Researcher: The target is dihydroneopterin aldolase from Hyphomicrobiales: MNDVADKTMPRKGKQENAGGSAGVEAPRRDVIFVRDYVLDCEIGVYTNEKGVTQRVRISVDVEIDATDEALNDDIAHTFDYDVIINGVRDVALNGHINLTETIAEEIAAHCLAHPRAHLVKVKVEKLDKAPGSVGVEIVRQRVGS

The starting minibinder is: DLEAIKRAIAAGYTPEELRRMAEATGSPLLYSVYMYSVYERNKRRRRERNERSGYYERKRRRQ

Modelled complex:
């Protein structure tokens, strides 16, 4: 009899993955963002920059853990883009600022003060200096978590 | 309310104390309180610098 073991691609006998701790529930991460928010901001270290405003464009991306509450269209979320908008305005419209890095760091600290924020990226661009833009982009995240 | 608890804790400790507490416990809440305290301190220091430099007085004179 022609007895050829024909099967089969191995139907996987279910390999045990590493004890069920691996890969079972990697947290999903979502990004909440505000991008290309332009404000008039007093910024710069040069004497001719004091007392006048320049256009500054700010973009903020915040990584958060996804929750099951998003599936229910529920306002129980404690972090949303209004948190970002309020932080940007509170920093950028409040007094003279010397460096774009200062704006970026203060916005990042504001966002990371919310317990669901794991990582924040902040880009700050001065729009009036050149045909394009110049600025800084920083990434900050919770340390030790 | 979680935000009110966060503010109440921050009022009782320095940012450095909060950082040490967050690191010792691994608590996400305490890390958030620490970052809130850093944000508020940085805002206050920048306002004070602008006051010392005469920024607000010069701005009024130019308006």
């Amino acid at each position: 009899m022609n007895d050829v073991a024909d099967k089969t691609m191995p139907r996987k006998g279910k390999q045990e993955n590493a004890g069920g701790s691996a890969g079972v529930e990697a947290p999903r991460r979502d990004v909440i963002f505000v991008r290309d928010y332009v404000l008039d901001c007093e910024i710069g270290v040069y004497t001719n920059e004091k007392g006048v405003t320049q256009r500054v464009r700010i973009s903020v991306d915040v990584e958060i853990d996804a929750t099951d509450e998003a599936l229910n269209d529920d306002i129980a979320h404690t972090f949303d883009y209004d948190v970002i908008i309020n932080g940007v305005r509170d920093v950028a419209l409040n007094g003279h600022i010397n460096l774009t890095e200062t704006i970026a760091e203060e916005i990042a600290a504001h966002c990371l003060a919310h317990p669901r924020a794991h990582l924040v990226k902040v880009k700050v661009e001065k729009l009036d200096k050149a045909p394009g833009s110049v600025g800084v982009e920083i990434v900050r995240q919770r340390v030790g978590s | 309310d979680l935000e009110a608890i966060k503010r109440a804790i921050a009022a009782g400790y320095t940012p450095e104390e909060l950082r040490r507490m967050a690191e010792a416990t691994g608590s996400p809440l305490l890390y958030s309180v620490y970052m809130y305290s850093v944000y508020e301190r940085n805002k206050r220091r920048r306002r004070e610098r602008n006051e010392r430099s005469g920024y607000y007085e010069r701005k009024r004179r130019r308006q």

Modeller: Every structure and binding effect here is computed, and none has been measured.

Researcher: In what direction, if any, would the binder replacement Y56F move predicted binding?

Modeller: Downward. Y56, in helix 4, only grazes the target's N94 and G95, yet removing its hydroxyl leaves no reliably modelled complex. Such light contact doesn't explain the loss.

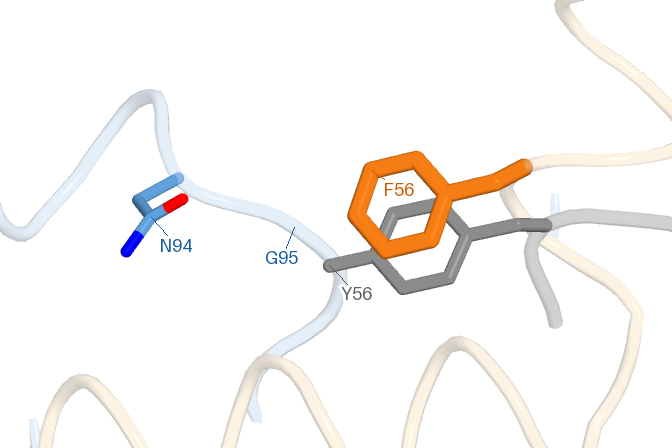
Y56F near target N94 and G95, with the old side chain gray, the new one orange and target residues blue. In every panel, a dashed line is a polar contact in that particular model; some don't hold up in repeat predictions, and the text doesn't count them.

Researcher: Is Y39F/R47K/N50L/Y56H predicted to be deleterious?

Modeller: Yes, severely, and the binder's placement becomes uncertain. In helix 3, Y39 hydrogen-bonds to target D90 and N50 to the backbone of target H96, bonds that phenylalanine and leucine side chains cannot make. R47 has no lasting contact and Y56 very little. Blame can't be assigned to any one replacement.

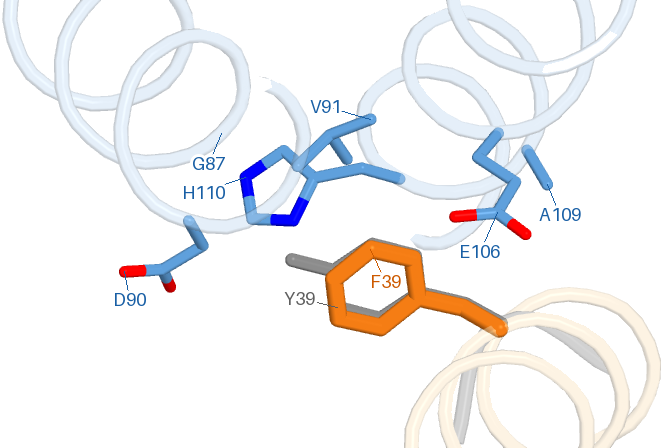
Y39F with target D90, V91, E106, A109 and H110.

Researcher: Up, down, or flat: predicted binding after R46G?

Modeller: Down. From helix 3, R46 hydrogen-bonds to the target backbone at V91 and N94, rests against I97 and forms a salt bridge with E106. Glycine offers none of that and can loosen a helix, which probably explains why no dependable binding mode emerges.

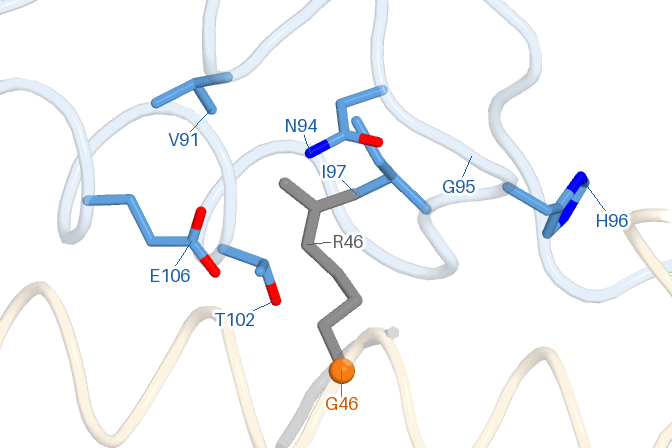
R46G, overlaid on the earlier pose, with target V91, N94, I97 and E106.

Researcher: Which way does D1M move modelled binding?

Modeller: Upward, making this the incumbent, the design that subsequent replacements build on. Neither aspartate nor methionine at the binder's N-terminus holds a steady contact with the target, so the interface offers no explanation.

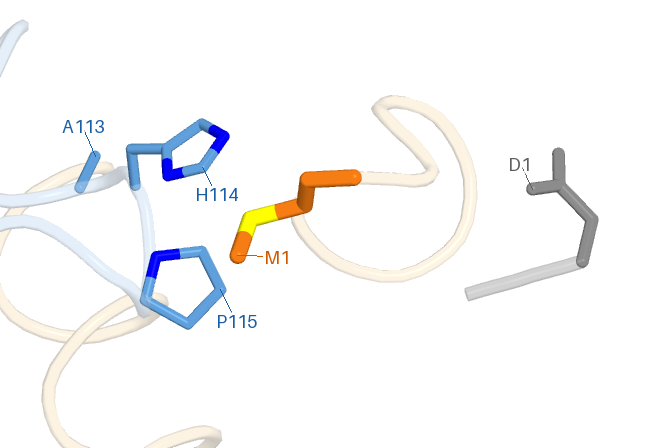
D1M, with the old binder overlaid on the new pose, near target A113, H114 and P115.

Researcher: Is S32H/M35L/Y39K/R46H expected to harm binding?

Modeller: Yes, greatly, leaving no trustworthy pose. All four sit on helix 3's binding face. S32 hydrogen-bonds to target R142 and the A113 backbone, M35 lies against A109, L112 and A113, and Y39 covers E106, A109 and H110. Histidine may crowd position 32 and lack arginine's reach at 46, but their effects aren't separated.

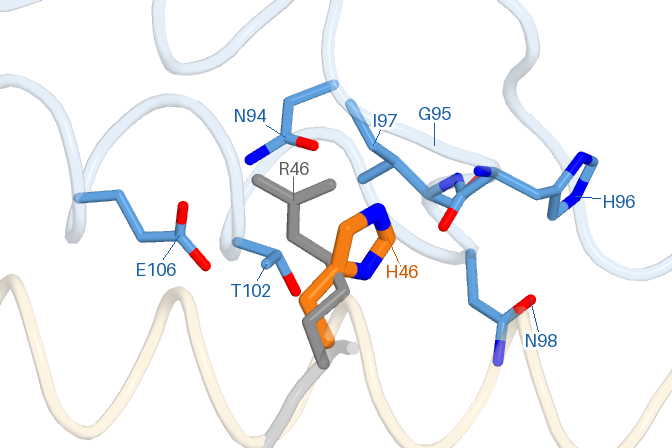
R46H, overlaid on the earlier pose, with target N94, I97 and E106.

Researcher: Up, down, or flat in the predictions after M35Y?

Modeller: Up, and it stays. Tyrosine keeps methionine's contacts with target L112 and A113, trades A109 for R142, and hydrogen-bonds to the V143 backbone. A broad ring with a polar tip seems to suit this meeting of nonpolar side chains and exposed backbone. The binder's Y31 also shifts from target R142 to G144.

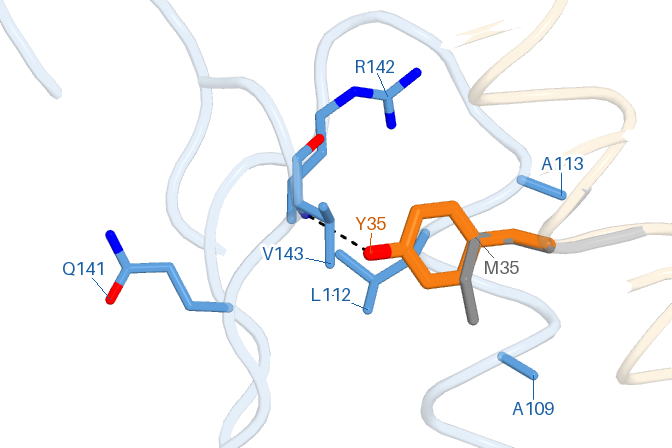
M35Y with target A109, L112, A113, R142 and V143.

Researcher: In what direction would Y31F/N42A take predicted binding?

Modeller: Upward, giving a new incumbent. Both helix 3 positions keep their partners: F31 lies against target V143 and G144, and A42 against E106. Neither old side chain hydrogen-bonds to the target, so shedding polar groups may make burial easier, and alanine favors helices. The credit belongs to the pair.

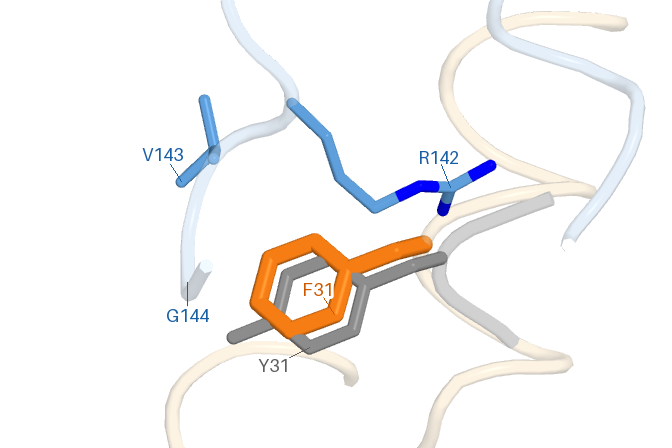
Y31F with target R142, V143 and G144.

Researcher: Is K6R/E23L/F31L/Y56F deleterious in the model?

Modeller: Yes, strongly. In helix 1, R6 loses the hydrogen bond K6 makes to the target's A113 backbone. Position 23, in helix 2, skims V143 either way. L31 contacts V143 and R142 but gives up G144, and F56 loses a faint touch on N94. Elsewhere, binder R19 leaves V143, while P28 and Y39 gain hydrogen bonds to target R142 and D90. Y56F, already unfavorable alone, may contribute.

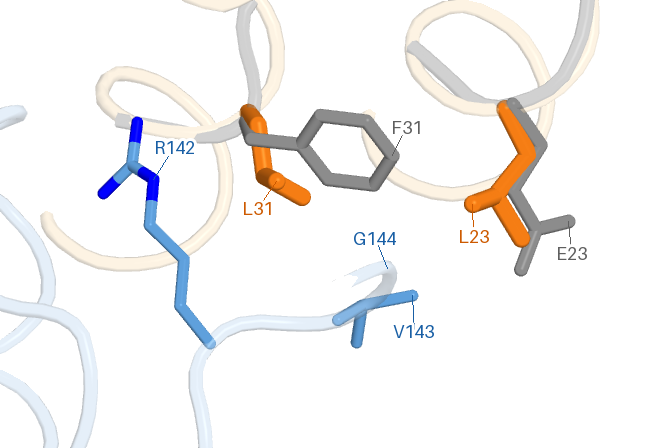
F31L and E23L with target R142, V143 and G144.

Researcher: Up, down, or flat: computed binding after I9V/P28T/V33A/Y36L?

Modeller: Up, and all four carry forward. Early in helix 3, P28 only brushes target R142, whereas T28 hydrogen-bonds to it through its own backbone and nestles against P115. Positions 9 and 33 make no steady target contact, and 36 stays at the fringe of A113. Threonine's closer fit is a plausible cause, though it isn't isolated.

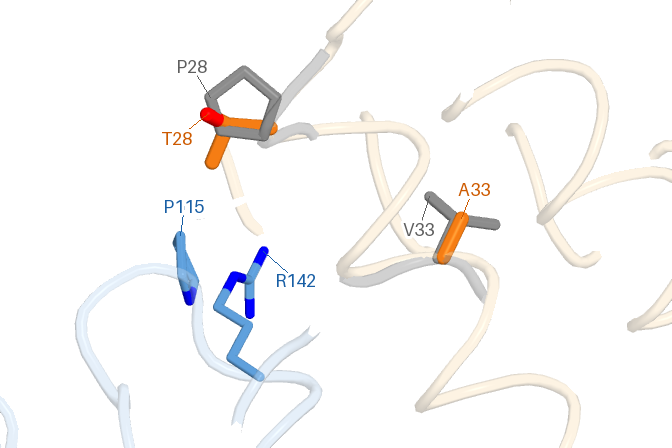
P28T and V33A with target P115 and R142.

Researcher: Where, if anywhere, would Y39F/A42R move predicted binding?

Modeller: It stays about put, so the incumbent stands. F39 loses the hydrogen bond to target D90 but keeps E106, A109 and H110 and adds V91. R42 lies against target E105 and E106 without a salt bridge. The ring at 39 may matter more than its hydroxyl, unless the two replacements offset each other.

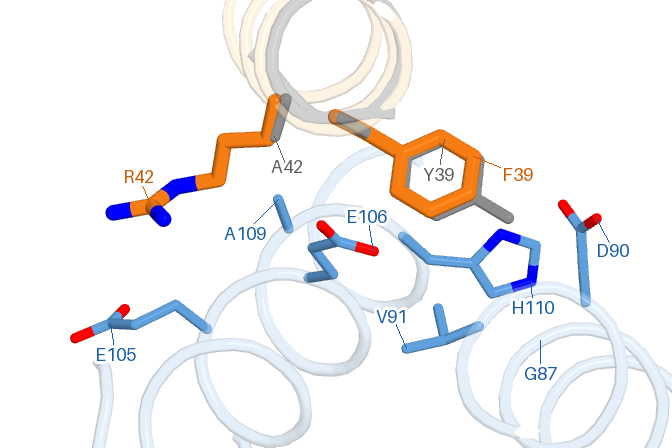
Y39F and A42R with target D90, V91, E105, E106, A109 and H110.

Researcher: Is R46G predicted to be deleterious on the present incumbent?

Modeller: Yes, heavily. Glycine merely grazes target N94, giving up arginine's backbone hydrogen bonds, I97 contact and E106 salt bridge. The surroundings rearrange: binder N50 loses its packing with H96 and engages N94 and G95, Y39 leaves E106, and Y55 loses a hydrogen bond to target E42. A new salt bridge from binder R58 to E42 apparently cannot compensate.

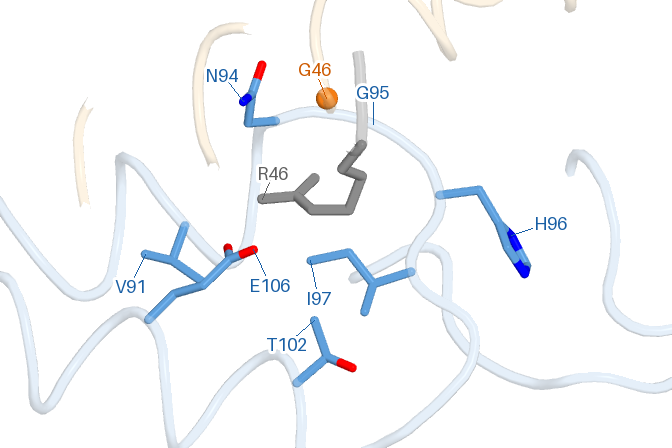
R46G with target V91, N94, I97 and E106.

Researcher: Up, down, or flat for modelled binding after A42I/Y55H?

Modeller: Far down, with no credible placement. A42 sits against target E106, while Y55, in helix 4, hydrogen-bonds to target E42 and lies across G95 and H96. Histidine may be too short to do both. Isoleucine's branching could also be awkward in the helix, though size alone seems an unlikely problem, since arginine was accommodated there.

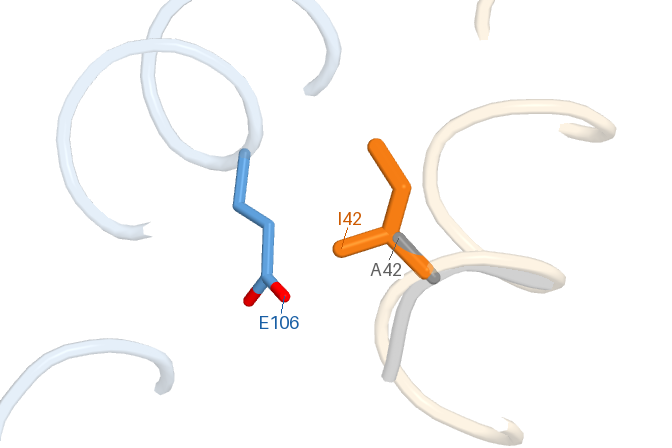
A42I, overlaid on the earlier pose, with target E106.

Researcher: In what direction would S32R/Y39M/R46K shift expected binding?

Modeller: Sharply downward, and the complex can't be modelled with confidence. Arginine at 32 would put bulk and positive charge where serine bonds to target A113 and R142. Methionine removes the ring against E106, A109 and H110. Lysine keeps the charge at 46 but lacks arginine's spread of hydrogen-bond donors. Any of them could be responsible.

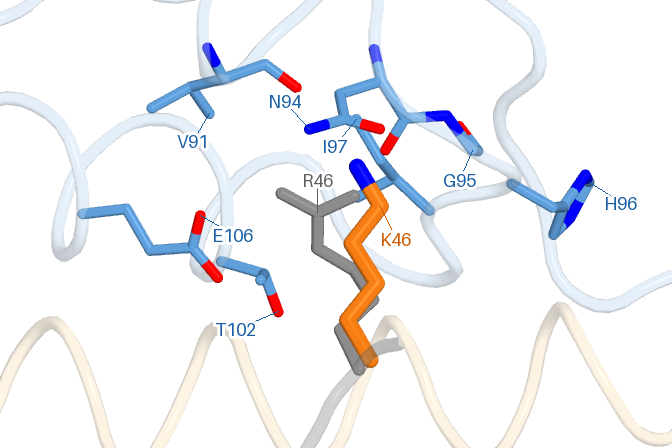
R46K, overlaid on the earlier pose, with target V91, N94, I97 and E106.

Researcher: Is L2D/S53D/R62A deleterious to predicted binding?

Modeller: No, it is advantageous and becomes the incumbent. These positions, in helices 1, 3 and 4, make no steady target contact before or after, and binder V38 even loses its contact with target A109. The binder becomes less positively charged, which might matter, but the contacts don't account for the gain.

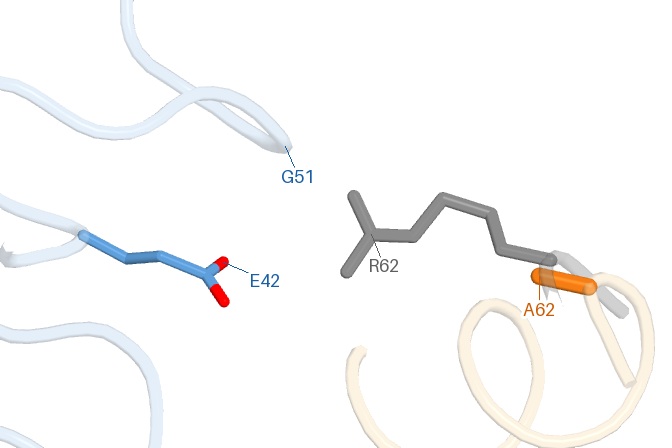
R62A with target E42 and G51.

Researcher: Up, down, or flat: predicted binding after S32D?

Modeller: Down. Aspartate forms a salt bridge with target R142 and touches A113 and P115, but loses serine's hydrogen bond to the A113 backbone. Binder K6 picks up a bond to that backbone and V38 regains A109, without rescuing the design. This spot seems to prefer a small, neutral hydroxyl, which can both donate and accept hydrogen bonds.

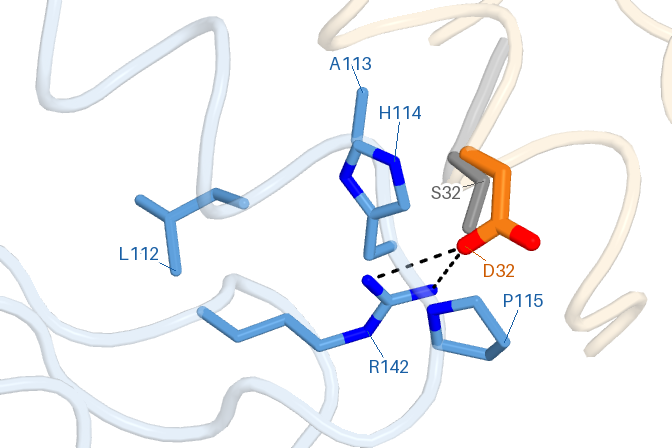
S32D with target A113, P115 and R142.

Researcher: Which way would Y39I move computed binding?

Modeller: Downward. Isoleucine keeps target A109 and H110 but loses V91 and E106, suggesting it cannot span the patch as a ring does. Binder Y34, Y35 and L36 gain contacts, but T28 and S32 lose packing against target P115 and A113, and Y55 loses its hydrogen bond to E42.

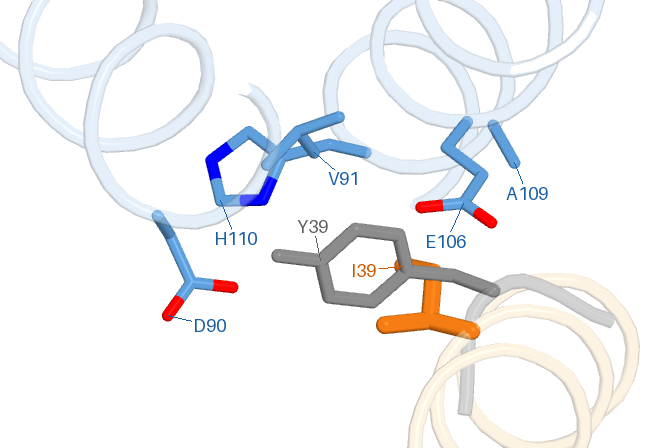
Y39I with target V91, E106, A109 and H110.

Researcher: Which design is best overall?

Modeller: The incumbent from the L2D/S53D/R62A round, with a confidently modelled interface and far better predicted binding than the start. It carries D1M/L2D/I9V/P28T/Y31F/V33A/M35Y/Y36L/N42A/S53D/R62A.

Its sequence is: MDEAIKRAVAAGYTPEELRRMAEATGSTLLFSAYYLSVYERAKRRRRERNERDGYYERKRRAQ

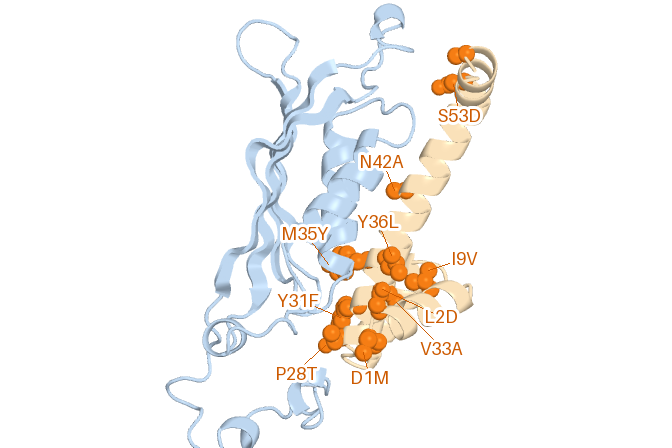
The final complex, with the target pale blue, the binder pale orange and side chains that differ from the start as orange spheres.

Researcher: What does this target want from a binder?

Modeller: The predictions favor a long helix carrying most of the interface. They favor arginine at binder position 46, linking the target's V91 and N94 backbone to E106, and an aromatic ring at 39, across V91, E106, A109 and H110. Tyrosine suits 35, between L112, A113 and V143, and serine suits 32, bridging A113 and R142. Each of these has support from a single replacement.

Evidence is less direct for threonine at 28 beside target P115, phenylalanine at 31 over V143 and G144, alanine at 42 against E106, and N50 and Y55 holding the H96 loop.

The predictions argue against glycine at 46, isoleucine at 39, aspartate at 32 and phenylalanine at 56, and every combination that alters R46 fares badly too. A new salt bridge is no guarantee of improvement when it comes at the cost of a hydrogen bond to this target's backbone.